# Substitutions in a Minibinder Against Cytochrome c from Dasania

Target, cytochrome c from Dasania (the sequence may be one domain of it): MRHITRTLLGFTALVVSLQSFADSKDPNLDLIHARQGEMELRSYFLGPLVAMAKGDTPYNAETAASFSKSLQLLNGLDMDRAWSPGTANDKYEGKTKALPKIWNTYPEIGKYGEKYEAAVDALAGSAGNGLNELRANLGDVGKACKACHDDFTAKK

Starting binder, the first parent: MSDEEREAFREYMVERLREALENGDDDAASDLFVAFLFFLLANGGAEMDEEDNRVFRQGMRAFMTQF

All structures and outcomes below are computed predictions, and none has been checked by experiment.

## Methionine 60 to isoleucine, arginine 61 to tyrosine

Is predicted binding better after methionine 60 to isoleucine and arginine 61 to tyrosine, or not?

Prediction: not better; it is far worse, and the parent stays. Both residues sit on the binder's third helix. In the parent, Met60 rests against the target's Ser43 and Leu46, while Arg61 forms a salt bridge with the target's Glu40. The candidate yields no reliable placement on the target, so its new contacts cannot be read. A likely factor is charge: tyrosine cannot replace arginine's ionic pairing with Glu40. The share owed to isoleucine 60 is unknown.

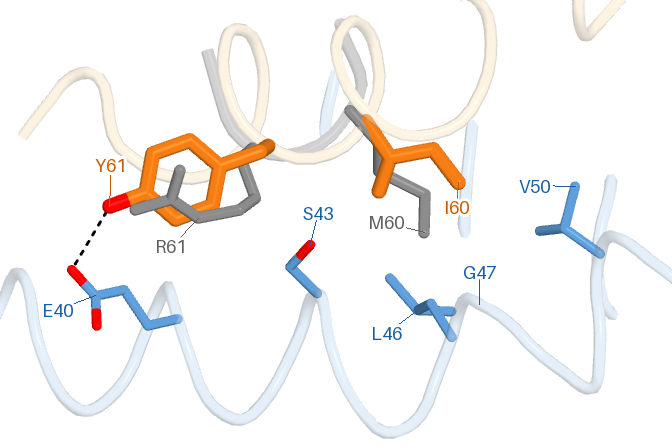
Methionine 60 to isoleucine and arginine 61 to tyrosine, with the old side chains gray, the new ones orange, and the target's Glu40, Ser43, Leu46, Gly47 and Val50 blue. These views use one predicted model apiece and draw its polar contacts as dashes; a bond that most other predictions lack is treated as absent in the text.

## Methionine 48 to arginine, methionine 64 to leucine

Do methionine 48 to arginine and methionine 64 to leucine make this a better binder?

Prediction: no, a worse one, so the parent stays. Met48 lies in the loop before the third helix, where its backbone hydrogen-bonds to the target's Asp56. Arg48 keeps no steady contact. On the third helix, Leu64 still touches the target's Arg42 and Ser43 but loses Leu46. Elsewhere, binder Arg57 gains contact with Gly47, and binder Gly44 loses its backbone hydrogen bond to Arg135. One plausible reason is that the target's positively charged Lys54, close by, makes arginine 48 unwelcome.

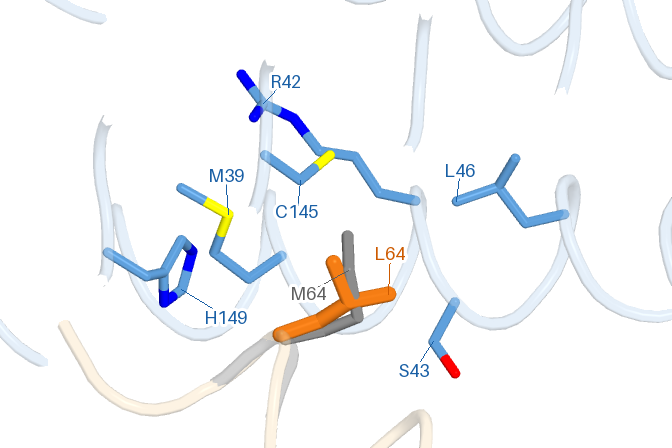
Methionine 64 to leucine, shown with the target's Met39, Arg42, Ser43, Leu46, Cys145 and His149.

## Aspartate 52 to glutamate, asparagine 53 to methionine

Any predicted binding penalty from aspartate 52 to glutamate and asparagine 53 to methionine?

Prediction: yes, a penalty, and the parent stays. Both positions are at the start of the third helix. Residue 52 has no steady target contact as either acid. Asn53 hydrogen-bonds to the target's Lys54 and Asp56; Met53 still lies against both but makes no hydrogen bond. The likely reason is polarity, since methionine's side chain is a poor substitute beside two charged residues.

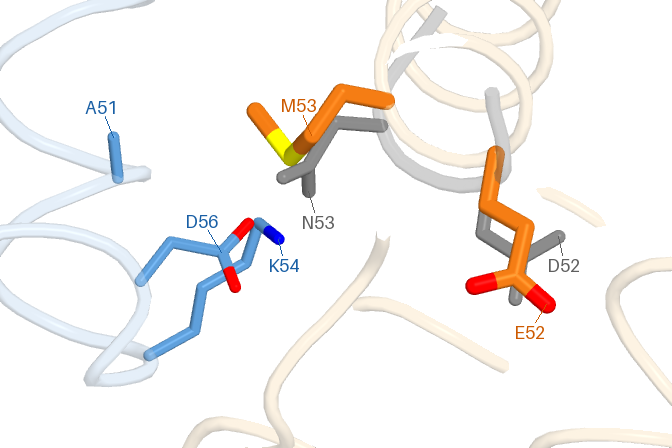
Asparagine 53 to methionine and aspartate 52 to glutamate, shown with the target's Ala51, Lys54 and Asp56.

## Tyrosine 12 to aspartate, glycine 44 to proline, methionine 64 to leucine

Would swapping the parent for the candidate with tyrosine 12 to aspartate, glycine 44 to proline and methionine 64 to leucine improve the predicted hit?

Prediction: yes, an improvement, and all three substitutions carry forward. Residue 12, on the first helix, has no steady target contact before or after. In the loop after the second helix, Pro44 gives up Gly44's backbone hydrogen bond to the target's Arg135 but lies against Arg135 and Lys54. Leu64 keeps Arg42 and Ser43 and loses Leu46. Nearby, binder Leu37 gains Val50, while Gly45 takes over from Ala46 a backbone-to-backbone hydrogen bond with Lys54. Met60 loses Leu46 and Phe63 loses Lys146. These mixed changes do not clearly explain the gain, nor do they show which substitution brings it.

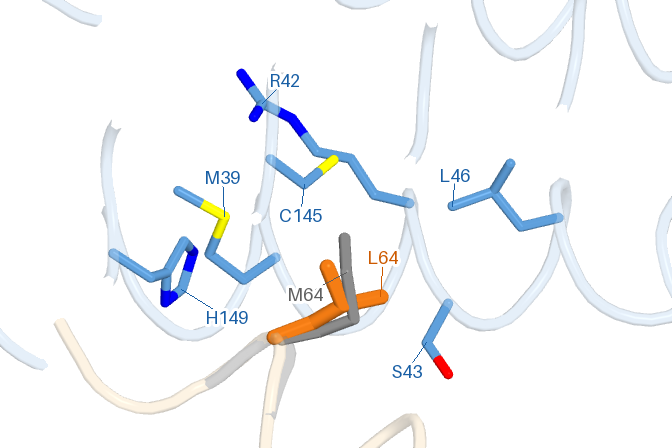
Methionine 64 to leucine, shown with the target's Met39, Arg42, Ser43, Leu46, Cys145 and His149.

## Leucine 41 to serine, glutamine 66 to glutamate

Beneficial, detrimental or neutral: which label fits leucine 41 to serine with glutamine 66 to glutamate?

Prediction: detrimental, by a large margin; the parent stays. Leu41, on the second helix, rests against the target's Ala53. Gln66, in the binder's C-terminal tail, touches Lys97 and Thr153, hydrogen-bonds to His149, and shares a backbone-to-backbone hydrogen bond with Lys97. The candidate has no dependable placement, so nothing can be said of its new contacts. Serine's small, polar side chain probably suits the nonpolar contact at Ala53 less well. Glutamate's effect cannot be separated from it.

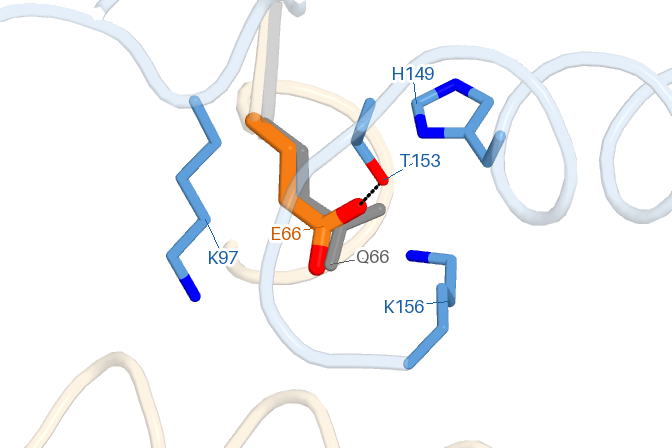
Glutamine 66 to glutamate, shown with the target's Lys97, His149, Thr153 and Lys156.

## Leucine 40 to tryptophan, phenylalanine 67 to tryptophan

Are leucine 40 to tryptophan and phenylalanine 67 to tryptophan likely to make the binder stickier toward the target?

Prediction: no, much less sticky, so the parent stays. On the second helix, Trp40 keeps Leu40's contact with the target's Lys54 and adds a hydrogen bond to its backbone. At the C-terminus, Trp67 keeps Phe67's contacts, including Trp83, Ile102 and Phe152, and adds Arg35, Met39 and a hydrogen bond to His149. Elsewhere, Asp25 gains a salt bridge with Lys156 and Met48 a backbone hydrogen bond to Asp56. Against that, Gly45 loses its backbone bond with Lys54, Asn53 its hydrogen bond to Asp56, and Leu64 its contact with Arg42. The richer contacts at the two tryptophans do not explain so large a loss; their extra bulk is a possible cause.

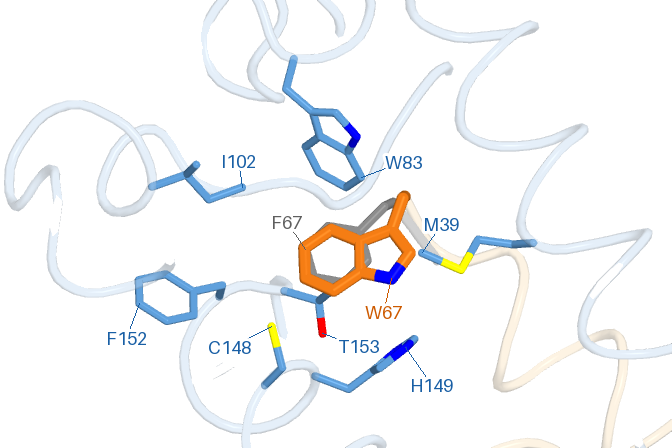
Phenylalanine 67 to tryptophan, shown with the target's Met39, Trp83, Ile102, Cys148, His149, Phe152 and Thr153.

## Aspartate 31 to phenylalanine, leucine 37 to tryptophan, leucine 64 to glycine

Is predicted binding better with aspartate 31 to phenylalanine, leucine 37 to tryptophan and leucine 64 to glycine, or not?

Prediction: not; it is far worse, and the parent stays. Asp31, on the second helix, has a salt bridge with the target's Lys155, whereas Phe31 has no steady contact. On the same helix, Trp37 extends Leu37's contact with Val50 to Leu46, Leu138 and Gly142. Gly64 loses Arg42 and Ser43, leaving only faint contact with Met39 and His149. Binder Leu41 gains Leu138 and Met60 gains Ser43, but Phe56 loses Lys54 and Thr65 loses Met39. The lost charge pair at Lys155 probably contributes, though the three substitutions cannot be untangled.

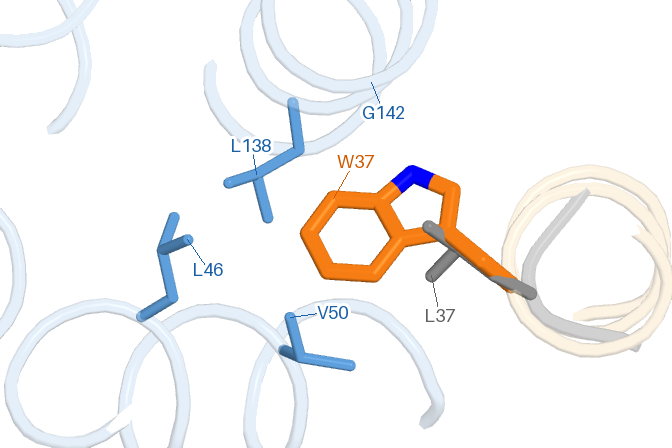
Leucine 37 to tryptophan, shown with the target's Leu46, Val50, Leu138 and Gly142.

## Methionine 48 to aspartate, arginine 57 to asparagine

Do methionine 48 to aspartate and arginine 57 to asparagine make this a better binder?

Prediction: yes, and both join the parent. In the loop, Met48 makes only faint contact with the target's Lys54 and Asp56. Asp48 forms a salt bridge with Lys54, despite sitting near the like-charged Asp56. On the third helix, Arg57 has no steady contact, and Asn57 just grazes Ser43 and Gly47. Binder Asp25 also gains a salt bridge with Lys156. The new opposite-charge pair at Lys54 is a likely source of the gain, though asparagine 57 may share in it.

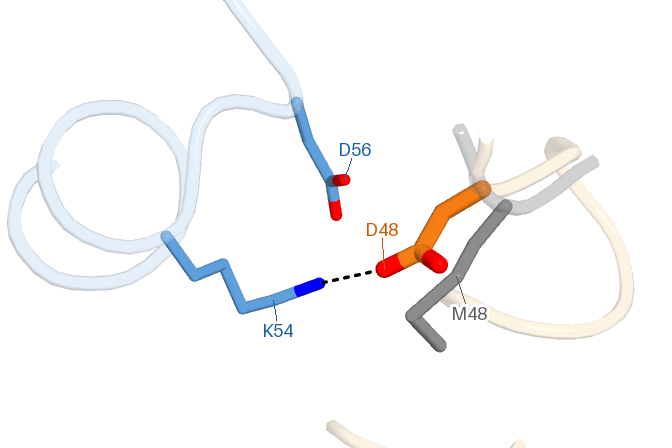
Methionine 48 to aspartate, shown with the target's Lys54 and Asp56.

## Phenylalanine 38 to leucine, arginine 61 to leucine, glutamine 66 to asparagine

Any predicted binding penalty from phenylalanine 38 to leucine, arginine 61 to leucine and glutamine 66 to asparagine?

Prediction: yes, a large one, so the parent stays. On the second helix, Leu38 keeps the target's Lys143 but loses Gly142. Leu61 loses Arg61's salt bridge with Glu40 and only grazes Glu40 and Ser43. Asn66 keeps the backbone bond with Lys97 and the contacts with Lys97 and Thr153, but not the hydrogen bond to His149. Elsewhere, Asp27 gains Lys155 and Leu41 gains Leu138, while Asp31 comes near the like-charged Asp150. Pro44 and Gly45 lose contacts with Lys54, and Leu64 loses Arg42. Uncharged leucine's inability to pair with Glu40 is a probable part of the cost.

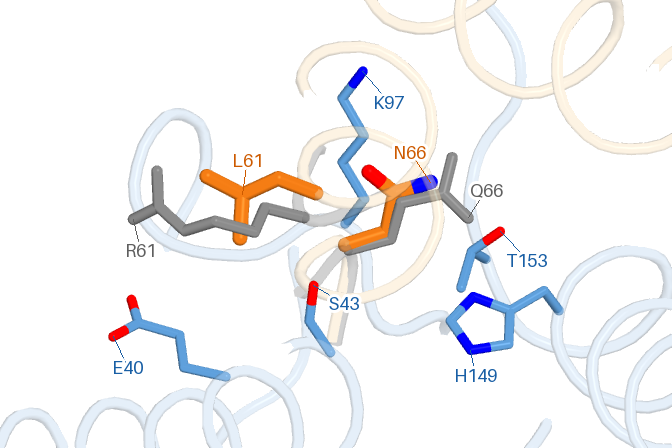
Glutamine 66 to asparagine and arginine 61 to leucine, shown with the target's Glu40, Ser43, Lys97, His149 and Thr153.

## Leucine 37 to phenylalanine, phenylalanine 63 to tyrosine

Would replacing the parent with the candidate carrying leucine 37 to phenylalanine and phenylalanine 63 to tyrosine improve the predicted hit?

Prediction: yes, an improvement, and both substitutions carry forward. On the second helix, Phe37 keeps Leu37's contact with the target's Val50 and adds Gly142. On the third, Tyr63 keeps its backbone hydrogen bond to His149 and its contact with that residue but loses Cys145. Binder Leu41 gains Leu138, while Gln66 loses Thr153. Phenylalanine's larger nonpolar surface may help at position 37, but the two changes are not tested apart.

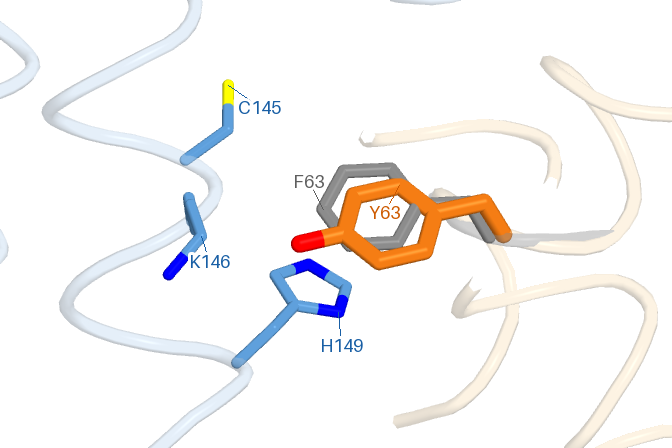
Phenylalanine 63 to tyrosine, shown with the target's Cys145, Lys146 and His149.

## Asparagine 53 to methionine, threonine 65 to lysine

Beneficial, detrimental or neutral: how should asparagine 53 to methionine with threonine 65 to lysine be labelled?

Prediction: detrimental; the parent stays. Met53 loses Asn53's hydrogen bonds to the target's Lys54 and Asp56 and touches only Asp56. Near the end of the third helix, Lys65 gains a salt bridge with Glu40 but drops Thr65's contact with Met39. Gln66 regains Thr153. The new charge pair evidently does not make up the difference, and the lost polar bonding at position 53 is a likely reason.

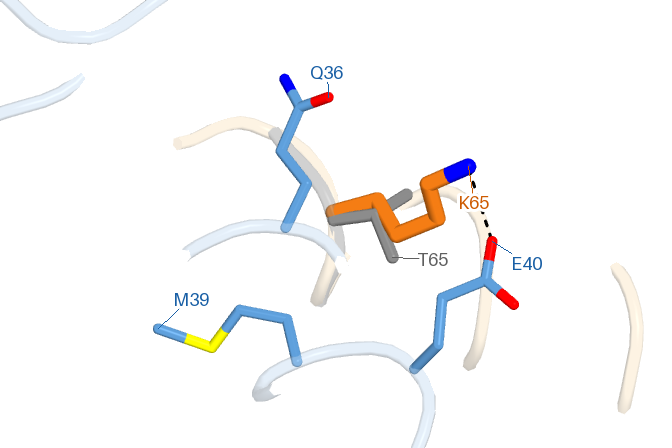
Threonine 65 to lysine, shown with the target's Gln36, Met39 and Glu40.

## Glutamate 15 to arginine, glutamate 47 to proline

Are glutamate 15 to arginine and glutamate 47 to proline likely to make the binder stickier toward the target?

Prediction: no, stickiness is about unchanged, and the parent stays. Residue 15, on the first helix, has no steady target contact before or after, even with its charge reversed. In the loop, Glu47 has none either, while Pro47 touches the target's Asp56. Asp27 gains Lys155, and Gly45 loses its backbone bond with Lys54. The flat result is consistent with both positions lying outside the parent's main contacts.

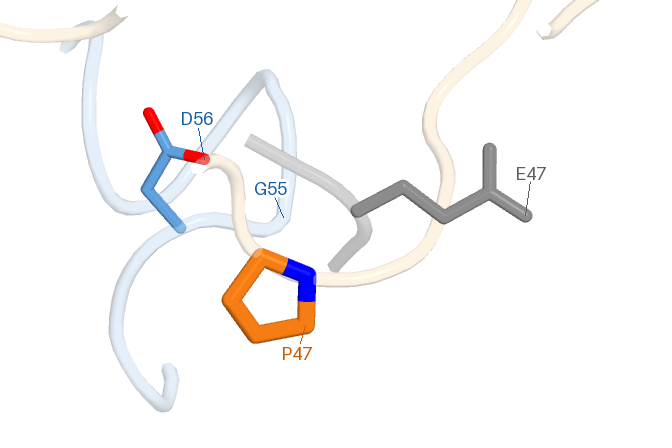
Glutamate 47 to proline, shown with the target's Gly55 and Asp56.

## Asparagine 53 to methionine, threonine 65 to arginine

Is predicted binding better after asparagine 53 to methionine and threonine 65 to arginine, or not?

Prediction: not better; it is worse, so the parent stays. Met53 again gives up both hydrogen bonds and keeps only contact with the target's Asp56. Arg65 forms a salt bridge with Glu40 and a hydrogen bond to Gln36, while losing Met39. Gln66 again gains Thr153. As with lysine 65, added polar contacts do not rescue the pair, which again suggests that methionine's nonpolar side chain suits position 53 poorly.

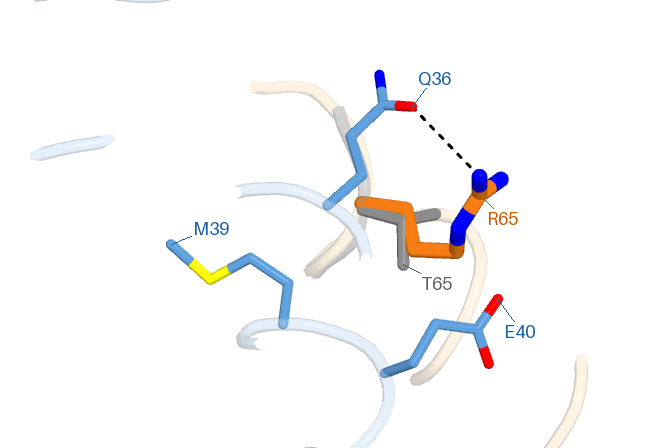
Threonine 65 to arginine, shown with the target's Gln36, Met39 and Glu40.

## Asparagine 53 to histidine, methionine 60 to asparagine

Do asparagine 53 to histidine and methionine 60 to asparagine make this a better binder?

Prediction: no, a far worse one, and the parent stays. His53 keeps a hydrogen bond to the target's Asp56 but loses the one to Lys54. Asn60 only grazes Ser43 and Leu46, where Met60 rests firmly on Leu46. Binder Leu41 also loses Ala53. Placing a polar side chain against nonpolar Leu46 probably hurts, though histidine 53 may add to the loss.

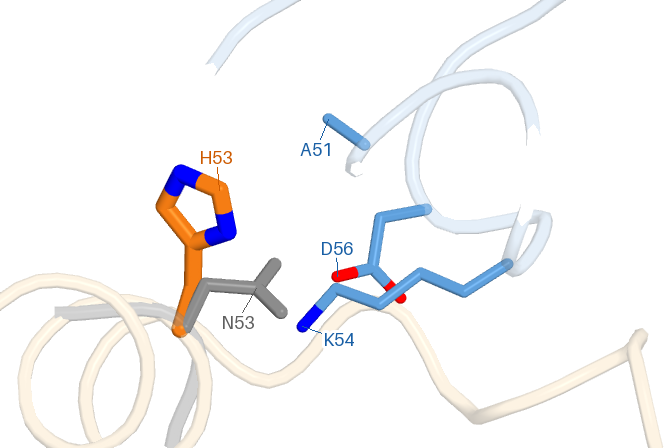
Asparagine 53 to histidine, shown with the target's Ala51, Lys54 and Asp56.

## Leucine 64 to isoleucine, threonine 65 to asparagine, phenylalanine 67 to tyrosine

Any predicted binding penalty from leucine 64 to isoleucine, threonine 65 to asparagine and phenylalanine 67 to tyrosine?

Prediction: yes, a penalty; the parent stays. Ile64 trades the target's Arg42 for Met39. Asn65 touches Gln36 and Met39 and hydrogen-bonds to Glu40. Tyr67 keeps most of Phe67's contacts, replacing its packing against Cys148 with a hydrogen bond to that residue's backbone. Asp27 gains Lys155, Asp31 gains a salt bridge with Lys155, and Met60 exchanges Leu46 for Val50. The contacts leave the loss largely unexplained; tyrosine's added polarity in a mostly nonpolar site is one possibility.

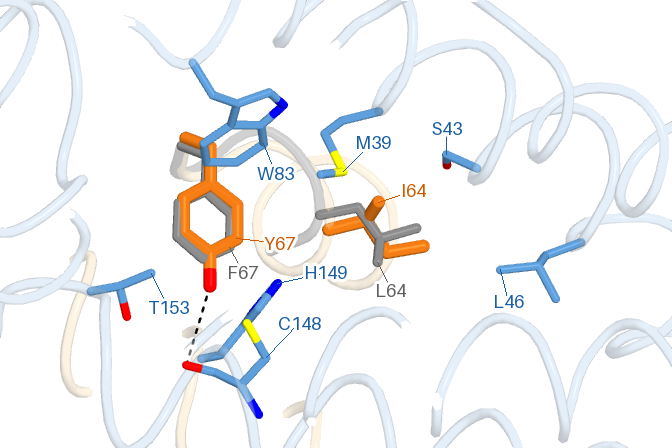
Phenylalanine 67 to tyrosine and leucine 64 to isoleucine, shown with the target's Met39, Ser43, Leu46, Trp83, Cys148, His149 and Thr153.

## Aspartate 27 to asparagine, methionine 60 to valine, phenylalanine 67 to leucine

Would exchanging the parent for the candidate with aspartate 27 to asparagine, methionine 60 to valine and phenylalanine 67 to leucine improve the predicted hit?

Prediction: no, a large setback, so the parent stays. Asp27, on the second helix, has a salt bridge with the target's Lys97 and a hydrogen bond to the backbone of Lys156. Met60 rests on Leu46, and Phe67 meets a broad group including Trp83, His149 and Phe152. The candidate has no trustworthy placement, so the fate of these contacts is unknown. Losing Phe67's aromatic ring is a plausible contributor, but the three changes cannot be separated.

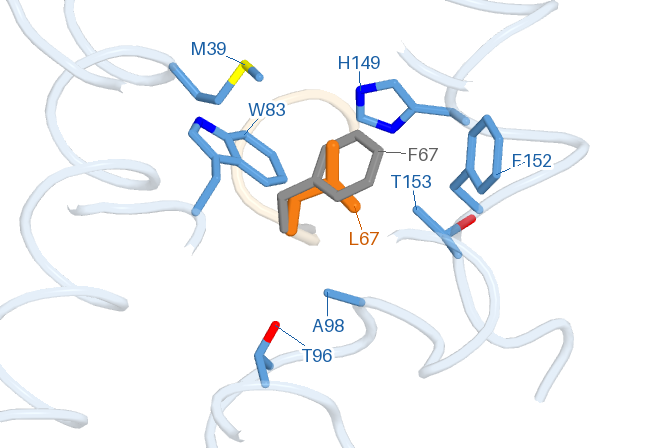
Phenylalanine 67 to leucine, shown with the target's Met39, Trp83, Thr96, Ala98, His149, Phe152 and Thr153.

## Aspartate 27 to phenylalanine, leucine 41 to phenylalanine

Beneficial, detrimental or neutral: what is the label for aspartate 27 to phenylalanine with leucine 41 to phenylalanine?

Prediction: detrimental; the parent stays. Phe27 loses Asp27's salt bridge and hydrogen bond but touches the target's Lys97, Ala154, Lys155 and Lys156. Phe41 keeps Ala53 and Leu138 and adds Arg135 and Gly139. Binder Asp26 gains a salt bridge with Lys97, and Gln66 gains Thr153. Contacts broaden at both positions, so they do not explain the loss; the bulk of the added rings may be a factor.

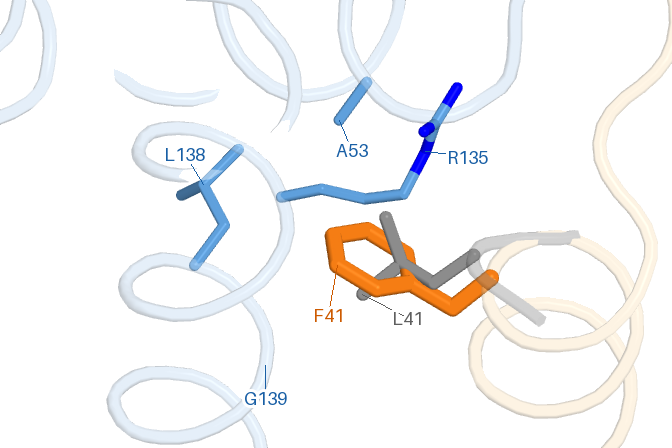
Leucine 41 to phenylalanine, shown with the target's Ala53, Arg135, Leu138 and Gly139.

## Aspartate 26 to glutamate, aspartate 27 to leucine

Are aspartate 26 to glutamate and aspartate 27 to leucine likely to make the binder stickier toward the target?

Prediction: no, about equally sticky, and the parent stays. Glu26 keeps Asp26's contact with the target's Lys97 and adds a salt bridge. Leu27 loses Asp27's salt bridge with Lys97 and its hydrogen bond to the backbone of Lys156, but touches Lys97, Lys155 and Lys156. The negative charge at position 26 probably compensates for the one removed next door.

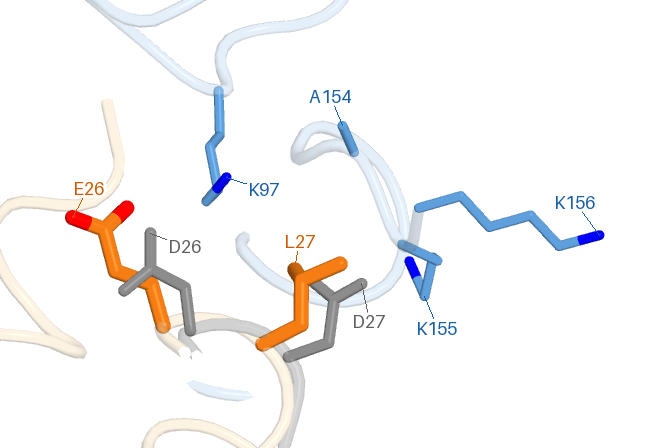
Aspartate 27 to leucine and aspartate 26 to glutamate, shown with the target's Lys97, Ala154, Lys155 and Lys156.

## Leucine 41 to serine, aspartate 48 to valine, threonine 65 to isoleucine

Is predicted binding better after leucine 41 to serine, aspartate 48 to valine and threonine 65 to isoleucine, or not?

Prediction: not; it is far worse, and the parent stays. Ser41 loses Leu41's contacts with the target's Ala53 and Leu138. Val48 still touches Asp56 but cannot form Asp48's salt bridge with Lys54. Ile65 keeps Met39 and Glu40. Asp27 loses its hydrogen bond to the backbone of Lys156, Phe38 swaps Gly142 for Lys146, and Pro44 loses Lys54. The missing nonpolar contact at 41 and missing charge at 48 probably both matter, in unknown proportion.

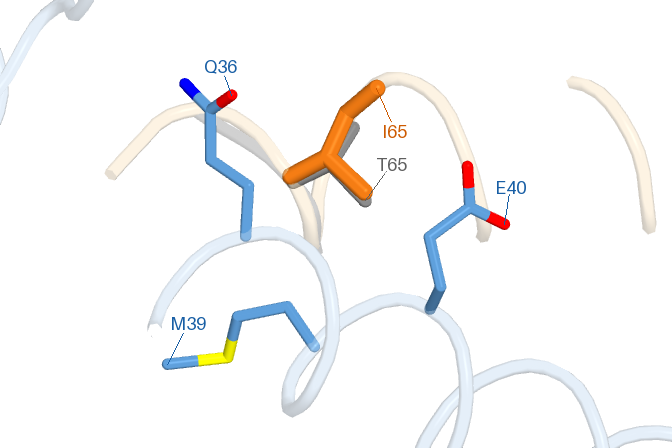
Threonine 65 to isoleucine, shown with the target's Gln36, Met39 and Glu40.

## The overall best design

The best design is the parent that emerged with leucine 37 to phenylalanine and phenylalanine 63 to tyrosine. It also carries aspartate 12, proline 44, aspartate 48, asparagine 57 and leucine 64, and is predicted to bind far better than the starting binder.

Final binder: MSDEEREAFREDMVERLREALENGDDDAASDLFVAFFFFLLANPGAEDDEEDNRVFNQGMRAYLTQF

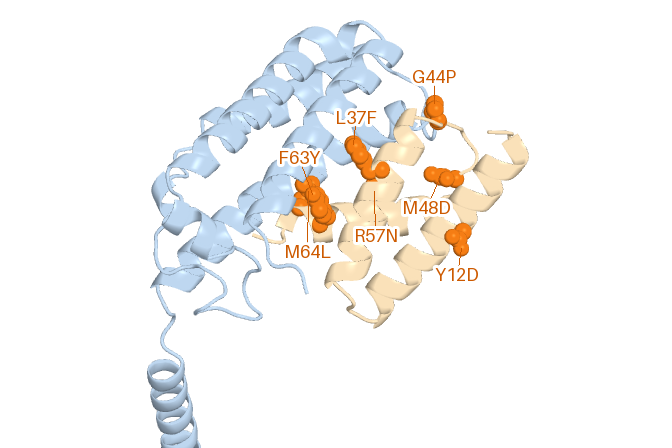
The whole final complex, with the target pale blue, the binder pale orange, and the side chains that differ from the start shown as orange spheres.

## What this target wants from a binder

The predictions favor a nonpolar core flanked by well-placed charges. At the C-terminus, Phe67 fills the broadest contact site; tryptophan, tyrosine and leucine all appear in losing candidates, always with other changes. Nonpolar side chains also suit positions 37, 41 and 60. Phenylalanine at 37 belongs to a gain, whereas serine at 41 belongs to two large losses. Isoleucine, valine and asparagine at 60 fare badly in company, so methionine is the safer choice.

Around the target's Lys54 and Asp56, the predictions favor asparagine at 53 and aspartate at 48. Methionine at 53 recurs in losing candidates, and arginine or valine at 48 does no better. Arg61 is worth keeping opposite Glu40, as is Gln66 beside Lys97 and His149, though their replacements were never tested alone. Near Lys97 and Lys156, at least one acid at 26 or 27 looks useful; leucine at 27 is tolerated alongside glutamate at 26.

What to avoid is trading these matched side chains for extra bulk or extra contacts: several candidates gain contacts and still lose predicted binding. Positions 15 and 47 appear more forgiving.